# Editing a helical minibinder against an ArsR-type protein from Dellaglioa algida

The target is a protein from Dellaglioa algida that contains an ArsR-type helix-turn-helix domain, a fold common among bacterial transcriptional regulators. The sequence used may represent just one domain of it.

Target sequence: MEAEELEPRQSEALQEFISNLDILNALADEKRQRLIILLGSRYQRELTVSELVDRMSLSQPAVSHHLKVLKDVGLIDFKQTGLKRFYFLTPDKTLNRLEHLIKMIREGEKLKED

The site is a mostly helical surface, with a hydrophobic stretch running from the target's Leu14 through Phe17 to Leu27, another from Leu95 to Ile105, and a patch around Ile36 and Ile37. The binder has 73 residues and meets this surface with three helices.

Starting binder sequence: QASLKSIMEELAKKAGKKAVEEFLKEIAEKLEQFLSSWKSNKSGDEEEWLKALAELASEIIKKIAKLAKAAKQ

Modelled complex:
Amino acid sequence: MEAEELEPRQSEALQEFISNLDILNALADEKRQRLIILLGSRYQRELTVSELVDRMSLSQPAVSHHLKVLKDVGLIDFKQTGLKRFYFLTPDKTLNRLEHLIKMIREGEKLKED
Amino acid sequence: QASLKSIMEELAKKAGKKAVEEFLKEIAEKLEQFLSSWKSNKSGDEEEWLKALAELASEIIKKIAKLAKAAKQ
């Protein structure tokens, strides 16, 4: 079972991949997928919690929970204007996490090929 | 969430070093393909972003399934 251990850098790359599974988990929920679709609409790209609640048929606490999950993994963010939060997609944060993961995997491979 | 992380750690241990190395190589290839496709799409079409992300997730799930098959060996 443990006859062959990963090189330290490959073990680190695996752990980095595992830490990014939160993105998959955030996307695995139908309501969160709908939130992303609404925020990705070409016609309105920033929405308040109230606007999302109106379109989701969910309670405001439920919508707010889903938004927090998406924000925590870097798929969305908000800008505060007065008492309102305007949510929007943040693909650059997700891309940065994925680029870091690629770097870690490729660095682990580099040692093996030496 | 915690369940998924625990499952991945278990699969990696059972599948062995060579299978995990191939898994990581394949993951990096899919991520690089996704990022290249994303960067070439300068329009910023959010529907295309969601579609590309869903396809990436599907590909990652396929690689996890392949690793799980190796873990059963």
């Amino acid at each position: 079972m443990e006859a062959e251990e990963l090189e330290p850098r490959q073990s680190e790359a695996l752990q980095e991949f595992i830490s990014n599974l939160d993105i998959l988990n955030a996307l695995a929920d139908e309501k969160r997928q709908r939130l992303i679709i609404l925020l990705g609409s070409r016609y309105q790209r920033e929405l308040t919690v109230s606007e999302l609640v109106d379109r989701m048929s969910l309670s405001q606490p439920a919508v707010s929970h889903h938004l927090k999950v998406l924000k925590d993994v870097g798929l969305i963010d908000f800008k505060q204007t007065g008492l309102k939060r305007f949510y929007f997609l943040t693909p650059d944060k997700t891309l940065n996490r994925l680029e870091h993961l690629i770097k870690m995997i490729r660095e682990g491979e580099k040692l093996k090929e030496d | 969430q915690a369940s998924l992380k625990s499952i991945m750690e278990e699969l990696a241990k059972k599948a062995g070093k060579k299978a995990v190395e191939e898994f990581l190589k394949e993951i990096a290839e899919k991520l690089e393909q996704f990022l290249s496709s994303w960067k070439s799409n300068k329009s910023g079409d959010e529907e295309e972003w969601l579609k590309a992300l869903a396809e990436l997730a599907s590909e990652i799930i396929k690689k996890i399934a392949k690793l799980a098959k190796a873990a059963k060996q």

All structures and outcomes here come from computation, not from experiment. Every edit is in the binder, and each mutant is made from, and compared with, the best design so far.

## 1. Glu47Gly

Glu47Gly leaves predicted affinity about the same, and the starting design is kept. The glutamate, in helix 3, only grazes the target's Gly40, and glycine makes similarly marginal contact around Ile36, Ile37, Gly40 and Leu89. Some packing shifts elsewhere, but this side chain seems to contribute little.

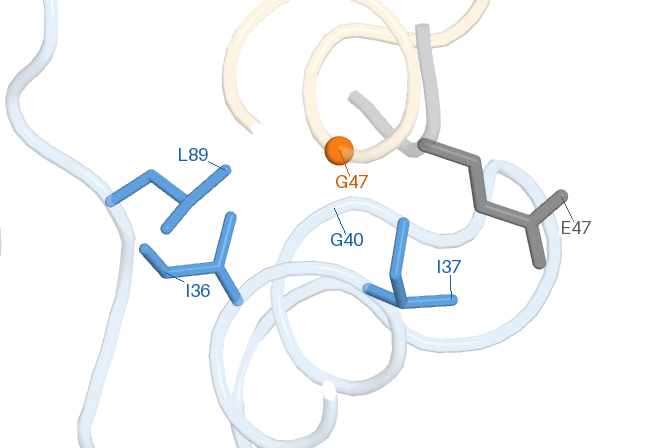
Glu47Gly near the target's Ile36, Ile37, Gly40 and Leu89, with the old binder laid onto the new pose, the old side chain gray, the new residue orange and target residues blue. Here and below, any dashes link polar atoms that lie close in one sampled model; some don't hold up in repeat predictions, and the text doesn't count them.

## 2. Ala28Arg, Glu46Leu and Trp49Phe

With Ala28Arg, Glu46Leu and Trp49Phe, predicted affinity increases, and this mutant becomes the best design so far. In helix 2, Arg28 keeps alanine's packing against the target's Ile105 and Arg106 and adds a salt bridge to Glu109, although it brings a positive charge close to Arg106.

In helix 3, Leu46 gives up the glutamate's salt bridge to the target's Arg45 but lies against that residue, Gly40 and Leu89. Phe49 retains the tryptophan's contact with the target's Pro91 and also reaches Leu95. Both the new ion pair and the nonpolar packing could help, but their shares cannot be separated.

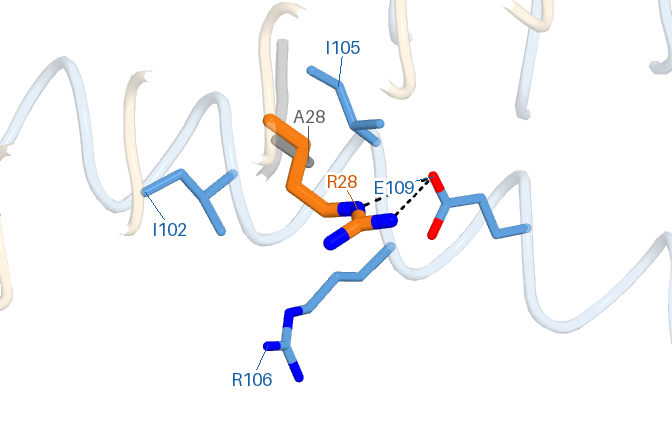
Ala28Arg beside the target's Ile102, Ile105, Arg106 and Glu109.

## 3. Lys17Leu, Leu31Gln and Glu47Asp

Combining Lys17Leu, Leu31Gln and Glu47Asp brings a large predicted loss, and the mutant is dropped. It cannot be placed reliably on the target, so only the old contacts are informative. Lys17 forms a salt bridge with the target's Glu7, which leucine cannot do. Leu31 sits among the target's Leu98, Leu101 and Ile102, an unfavorable setting for a polar amide. Either seems a likelier cause than shortening the peripheral Glu47.

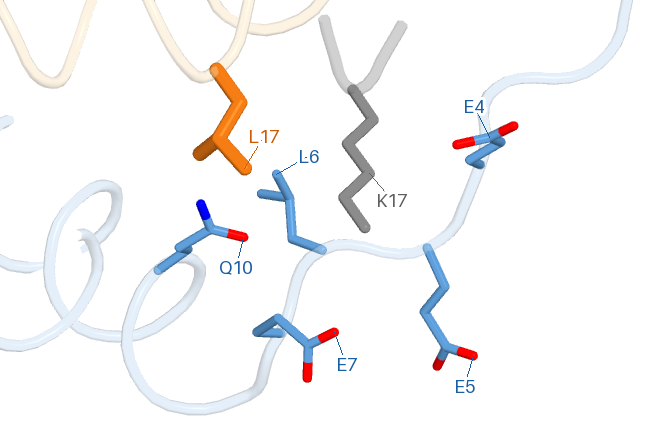
Lys17Leu, laid onto the earlier design's pose, near the target's Glu4, Glu5, Leu6, Glu7 and Gln10.

## 4. Leu31Phe

The Leu31Phe mutant is predicted to bind more weakly, so leucine stays. Phenylalanine touches the same target residues, Leu98, Leu101 and Ile102, and the contacts alone do not explain the loss. Perhaps a broad, rigid ring fits between these aliphatic side chains less well than leucine does.

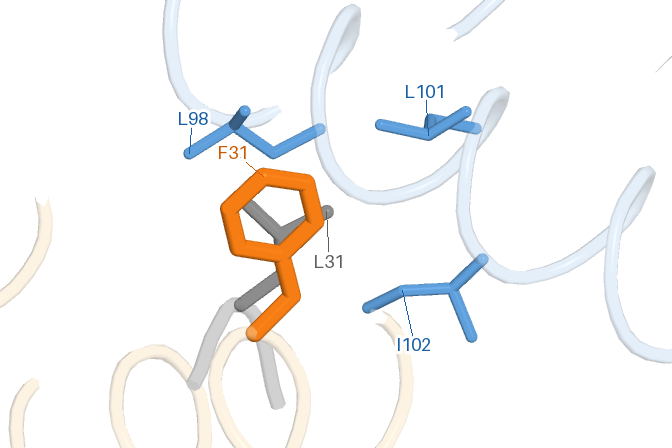
Leu31Phe against the target's Leu98, Leu101 and Ile102.

## 5. Ile27Asn, Leu35Met, Leu50Ile and Leu53Val

Together, Ile27Asn, Leu35Met, Leu50Ile and Leu53Val are predicted to destabilize the complex greatly, and none is kept. Asn27 still meets the target's Phe17, but now presents a polar group to the ring. Met35 trades the target's Ile102 for Leu98, Ile50 trades Leu89 for Gln33, and Val53 stays on Leu27.

The binder's Leu31, Phe49 and Ile64 also lose hydrophobic contacts. Asparagine is the sharpest chemical change and a reasonable suspect, though the other edits may contribute.

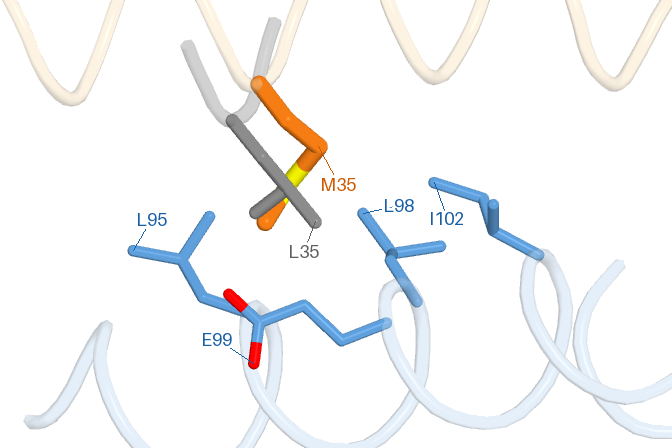
Leu35Met beside the target's Leu95, Leu98, Glu99 and Ile102.

## 6. Ile27Lys

With Ile27Lys alone, predicted affinity decreases sharply, and isoleucine is retained. Lysine still lies against the target's Phe17, but it brings a charge into nonpolar surroundings with no salt bridge to compensate. Despite some new contacts elsewhere, the binder's Met8, Leu31 and Phe34 lose their respective contacts with the target's Phe17, Leu98 and Leu95. Isoleucine here may help the surrounding side chains sit properly.

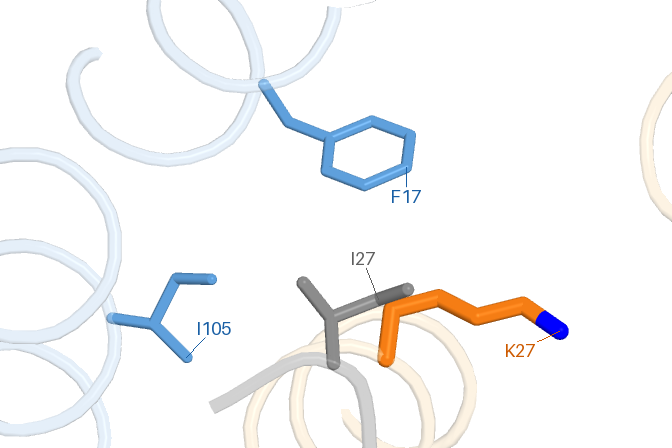
Ile27Lys near the target's Phe17 and Ile105.

## 7. Lys13Asn

Lys13Asn makes no appreciable difference to predicted binding and is not carried forward. Neither side chain at this helix 1 position touches the target consistently, which probably explains why the charge can be removed without effect.

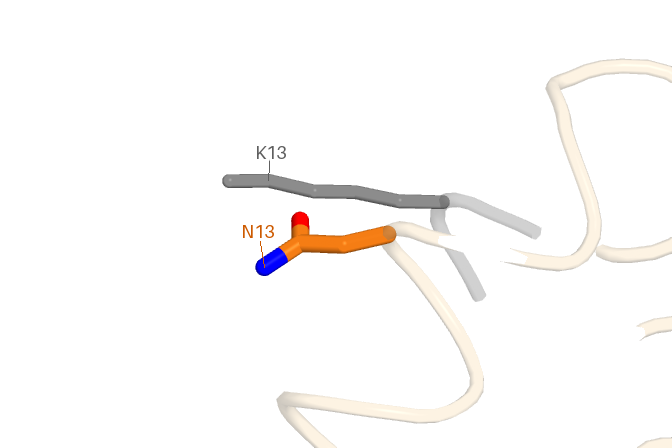
Lys13Asn, with no target residue close enough to be drawn.

## 8. Ala54Leu

Ala54Leu is predicted to stabilize the complex, giving a new best design so far. Alanine at this helix 3 position has no lasting contact with the target, whereas leucine reaches the target's Leu27 and Gln33. As this is the only edit, the gain belongs to it, most likely because the larger side chain covers surface that a methyl group leaves exposed.

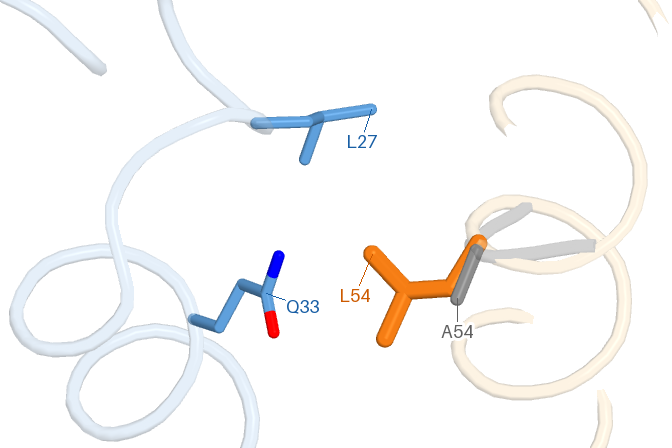
Ala54Leu beside the target's Leu27 and Gln33.

## 9. Ser3Asp, Leu4Tyr, Lys39Tyr and Leu50Ala

The mutant carrying Ser3Asp, Leu4Tyr, Lys39Tyr and Leu50Ala is predicted to bind more tightly and takes over as the best design so far. Near the N-terminus, Asp3 hydrogen-bonds to the target's Asn25, where serine had no regular partner. Tyr4 extends leucine's contact with the target's Leu21 to Leu24 and Asn25, with a backbone hydrogen bond to the latter. The binder's unchanged Lys5 now also rests on the target's Ser19, Leu21 and Asp22.

Tyr39 replaces lysine's salt bridge to the target's Glu99 with a hydrogen bond and packing. Ala50 keeps the target's Ile36 and exchanges Leu89 for Ile37, while the binder's Leu54 moves off the target's Leu27. Closer seating of helix 1 is a plausible source of the gain, but no edit is tested alone.

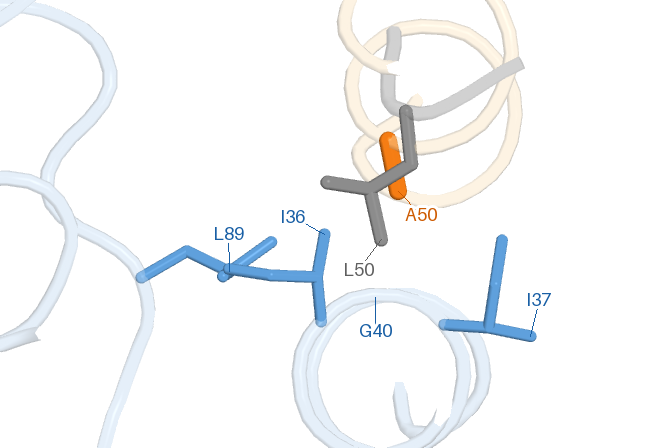
Leu50Ala near the target's Ile36, Ile37, Gly40 and Leu89.

## 10. Asp3His, Glu21Lys, Phe34Tyr and Tyr39Phe

Asp3His, Glu21Lys, Phe34Tyr and Tyr39Phe are together expected to hurt binding, and are set aside. His3 loses the hydrogen bond to the target's Asn25, and Phe39, lacking the hydroxyl, no longer engages Glu99. Lys21 stays on the target's Gln10 despite the charge reversal, and Tyr34 adds Leu95 to its contact with Leu98. The lost hydrogen bonds offer the simplest explanation, although the binder's Leu31 also parts from the target's Leu98.

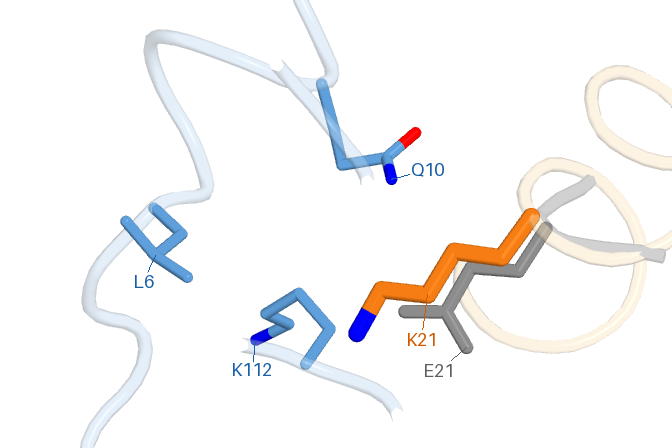
Glu21Lys near the target's Leu6, Gln10 and Lys112.

## 11. Tyr4Ile, Leu24Ile and Ala57Glu

Predicted affinity decreases steeply with Tyr4Ile, Leu24Ile and Ala57Glu, so the best design so far stands. Of tyrosine's target partners, Ile4 keeps only Leu21, and the binder's neighboring Asp3 and Lys5 lose contacts too. Ile24 meets the target's Leu14 and Ile105 just as leucine does. Glu57 puts a carboxylate against the target's Leu24 and Leu27, where alanine simply touches Leu27. A loosened N-terminus and a charge on hydrophobic surface could both be costly.

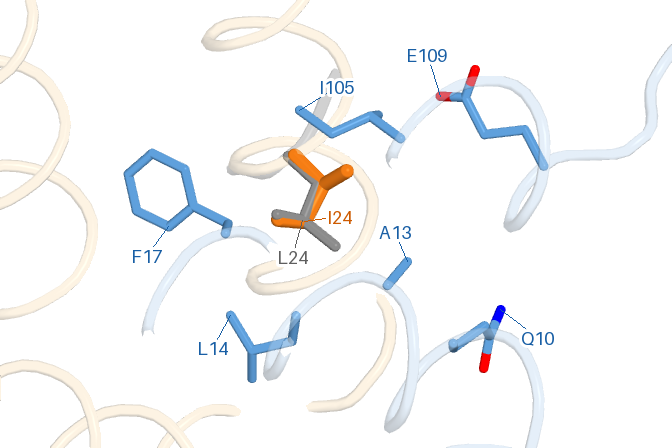
Leu24Ile among the target's Leu14, Phe17 and Ile105, with Gln10, Ala13 and Glu109 also drawn.

## 12. Tyr4Arg, Ile27Ala, Arg28Leu and Glu47Tyr

Tyr4Arg, Ile27Ala, Arg28Leu and Glu47Tyr produce a large predicted loss and are discarded. Arg4 touches the target's Asn25 but leaves Leu21 and Leu24, and Ala27 is too short to stay on Phe17. Leu28 picks up the target's Ile102 while forfeiting the salt bridge to Glu109. Tyr47 keeps the backbone hydrogen bond that Glu47 now makes with the target's Gly40 and adds Ile37 and Ser41. The added packing apparently cannot make up for what is removed.

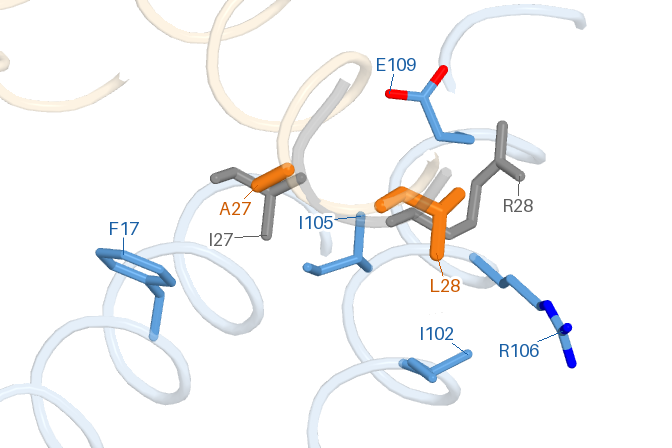
Arg28Leu and Ile27Ala near the target's Phe17, Ile102, Ile105, Arg106 and Glu109.

## 13. Leu46Ser, Phe49Val, Ala50Phe and Ile60Leu

With Leu46Ser, Phe49Val, Ala50Phe and Ile60Leu, the binder is predicted to bind far more weakly, and the edits are not adopted. Ser46 gives up leucine's packing on the target's Gly40 and Pro91, and Val49 loses Pro91, Thr94 and Leu95. Leu60 no longer holds the target's Phe17 or Leu24. Phe50 does reach the target's Leu89 and Pro91, at the expense of Ile37, but helix 3 sheds much of its hydrophobic contact, which probably accounts for the result.

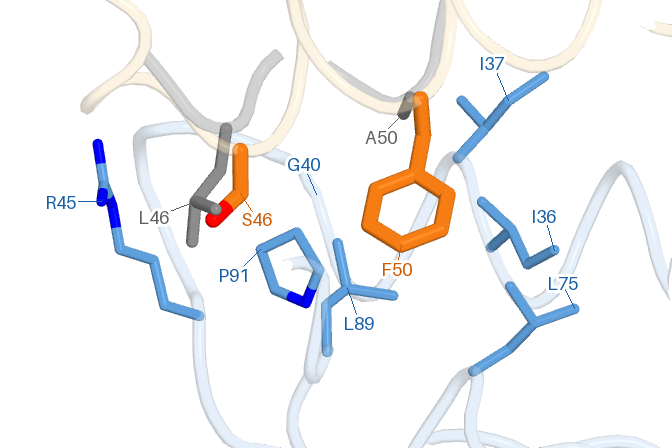
Ala50Phe and Leu46Ser near the target's Ile36, Ile37, Gly40, Arg45, Leu75, Leu89 and Pro91.

## 14. Ala2Ile

Predicted affinity is essentially unchanged by Ala2Ile, and alanine remains. Both residues, in the N-terminal loop, merely brush the target's Asn25, so the added hydrophobic bulk seems to have nothing to pack against.

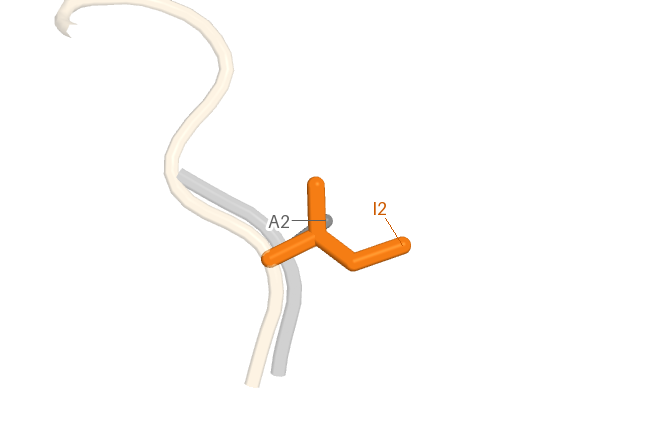
Ala2Ile, with no target residue near enough to be shown.

## 15. Ile60Val

The Ile60Val mutant is predicted to bind about as well as the best design so far, which is kept. Valine loses isoleucine's contact with the target's Leu24 but stays on Phe17, and the binder's Glu21 gains a salt bridge to the target's Lys112. A slightly smaller beta-branched side chain appears to suffice here.

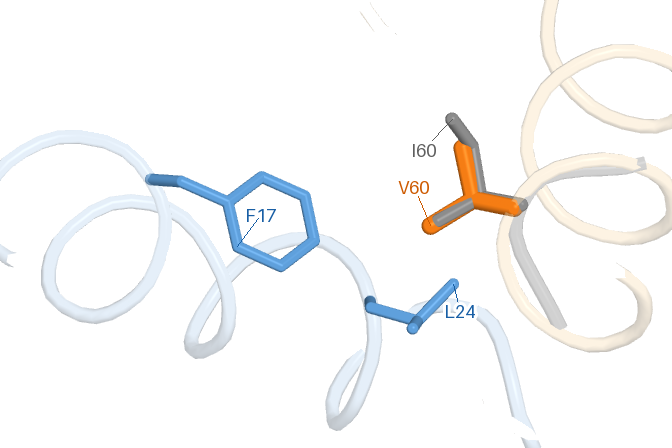
Ile60Val beside the target's Phe17 and Leu24.

## 16. Lys5Asn, Ile27Tyr and Glu47Tyr

The combination of Lys5Asn, Ile27Tyr and Glu47Tyr is predicted to destabilize the complex severely and goes no further. Asn5 hydrogen-bonds to the target's Asn25 and the backbone of Ile18, but loses lysine's packing on Ser19 and Asp22. Tyr27 touches the target's Leu101 as well as Phe17, and Tyr47 adds Ile37.

Meanwhile the binder's Asp3 loses its bond to the target's Asn25, and its Ile60 leaves the target's Phe17. The bulky ring at position 27 may disturb the packing around it, though the edits cannot be judged separately.

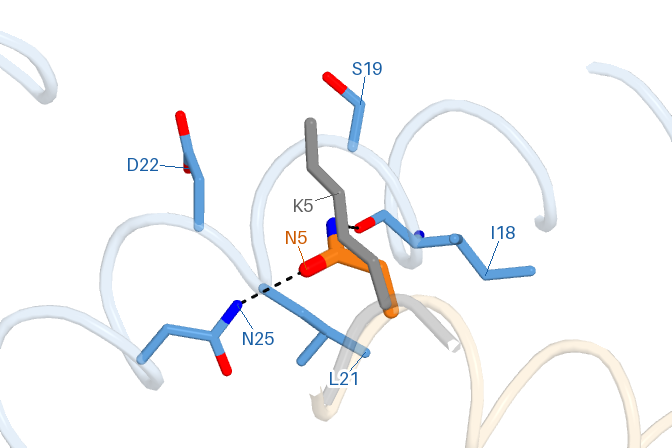
Lys5Asn near the target's Ile18, Ser19, Leu21, Asp22 and Asn25.

## 17. Leu54Val

Leu54Val is neutral for predicted affinity, and leucine stays in place. In the best design so far, Leu54 rests on the target's Gln33 and Ile37, and valine reaches both. A medium-sized aliphatic side chain seems to be enough to cover this spot.

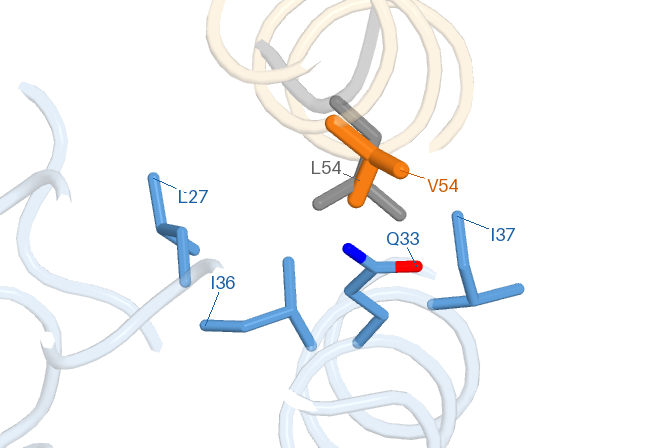
Leu54Val near the target's Leu27, Gln33, Ile36 and Ile37.

## 18. Asp3Asn, Lys5Tyr, Ile27Phe and Leu53Met

Asp3Asn, Lys5Tyr, Ile27Phe and Leu53Met are expected to hurt binding greatly, and none is retained. Asn3 loses the hydrogen bond to the target's Asn25, and Tyr5 keeps only Ile18 among lysine's partners. The binder's Tyr4, Met8 and Glu9 lose interactions too, suggesting that helix 1 has shifted.

Phe27 adds the target's Leu101 and Ile105 to Phe17, and Met53 adds Ile36 and Leu75 to Leu27. As with tyrosine at position 27, a wider reach does not necessarily mean a better fit.

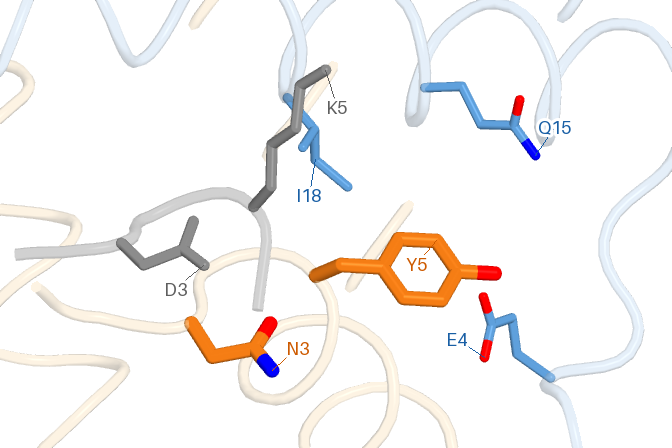
Lys5Tyr and Asp3Asn, with the old binder laid onto the new pose and the target's Glu4, Gln15 and Ile18 drawn.

## 19. Leu54Tyr

Predicted affinity decreases with Leu54Tyr, so leucine is kept. Tyrosine touches the target's Gln33 but loses Ile37. Taken with the alanine and valine results, this suggests a space that suits a branched aliphatic group, with alanine too small and tyrosine too large or too polar.

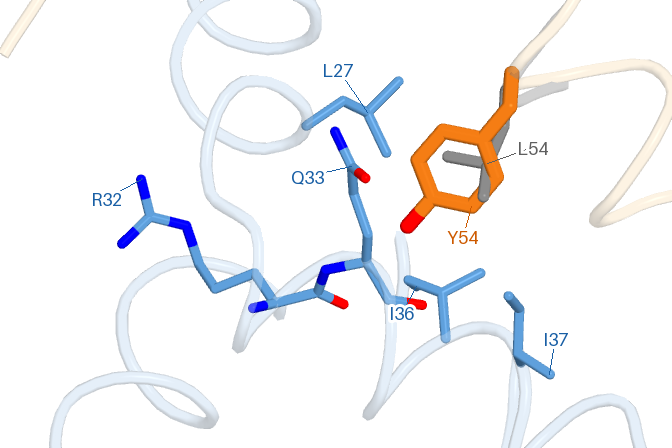
Leu54Tyr near the target's Leu27, Arg32, Gln33, Ile36 and Ile37.

## The final design

The best design overall is mutant 9, which is predicted to bind far more tightly than the starting design and has a confidently modelled interface. It carries Ala28Arg, Glu46Leu and Trp49Phe from mutant 2, Ala54Leu from mutant 8, and its own Ser3Asp, Leu4Tyr, Lys39Tyr and Leu50Ala.

Final binder sequence: QADYKSIMEELAKKAGKKAVEEFLKEIREKLEQFLSSWYSNKSGDLEEFAKALLELASEIIKKIAKLAKAAKQ

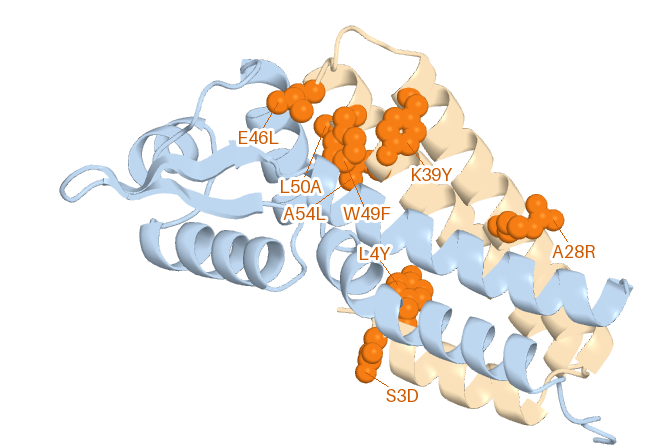
The whole final complex, with the target pale blue, the binder pale orange and side chains that differ from the start as orange spheres.

## What this target wants from a binder

The predictions favor a closely fitted aliphatic center on helix 2, with the binder's Ile27 on the target's Phe17 and its Leu31 among the target's Leu98, Leu101 and Ile102. Lysine at 27 and phenylalanine at 31 each lower predicted affinity alone, and every other replacement at these positions occurs in a mutant with a large predicted loss.

On helix 3, they favor leucine or valine at 54, against the target's Gln33 and Ile37, and isoleucine or valine at 60, against its Phe17. The binder's Leu46 and Phe49 over the target's Pro91, with a small Ala50 alongside, are favored as a group.

At the edges, the favored designs pair the binder's Arg28 with the target's Glu109 and its Tyr39 with the target's Glu99. They also seat the binder's Asp3, Tyr4 and Lys5 along the target's surface from Ile18 to Asn25. The evidence for these comes only from combined edits.

The single edits at binder positions 2, 13 and 47 make little predicted difference. What the predictions disfavor is charge against the hydrophobic surface, aromatic rings where a branched aliphatic side chain already fits, and new contacts that come at the cost of established packing.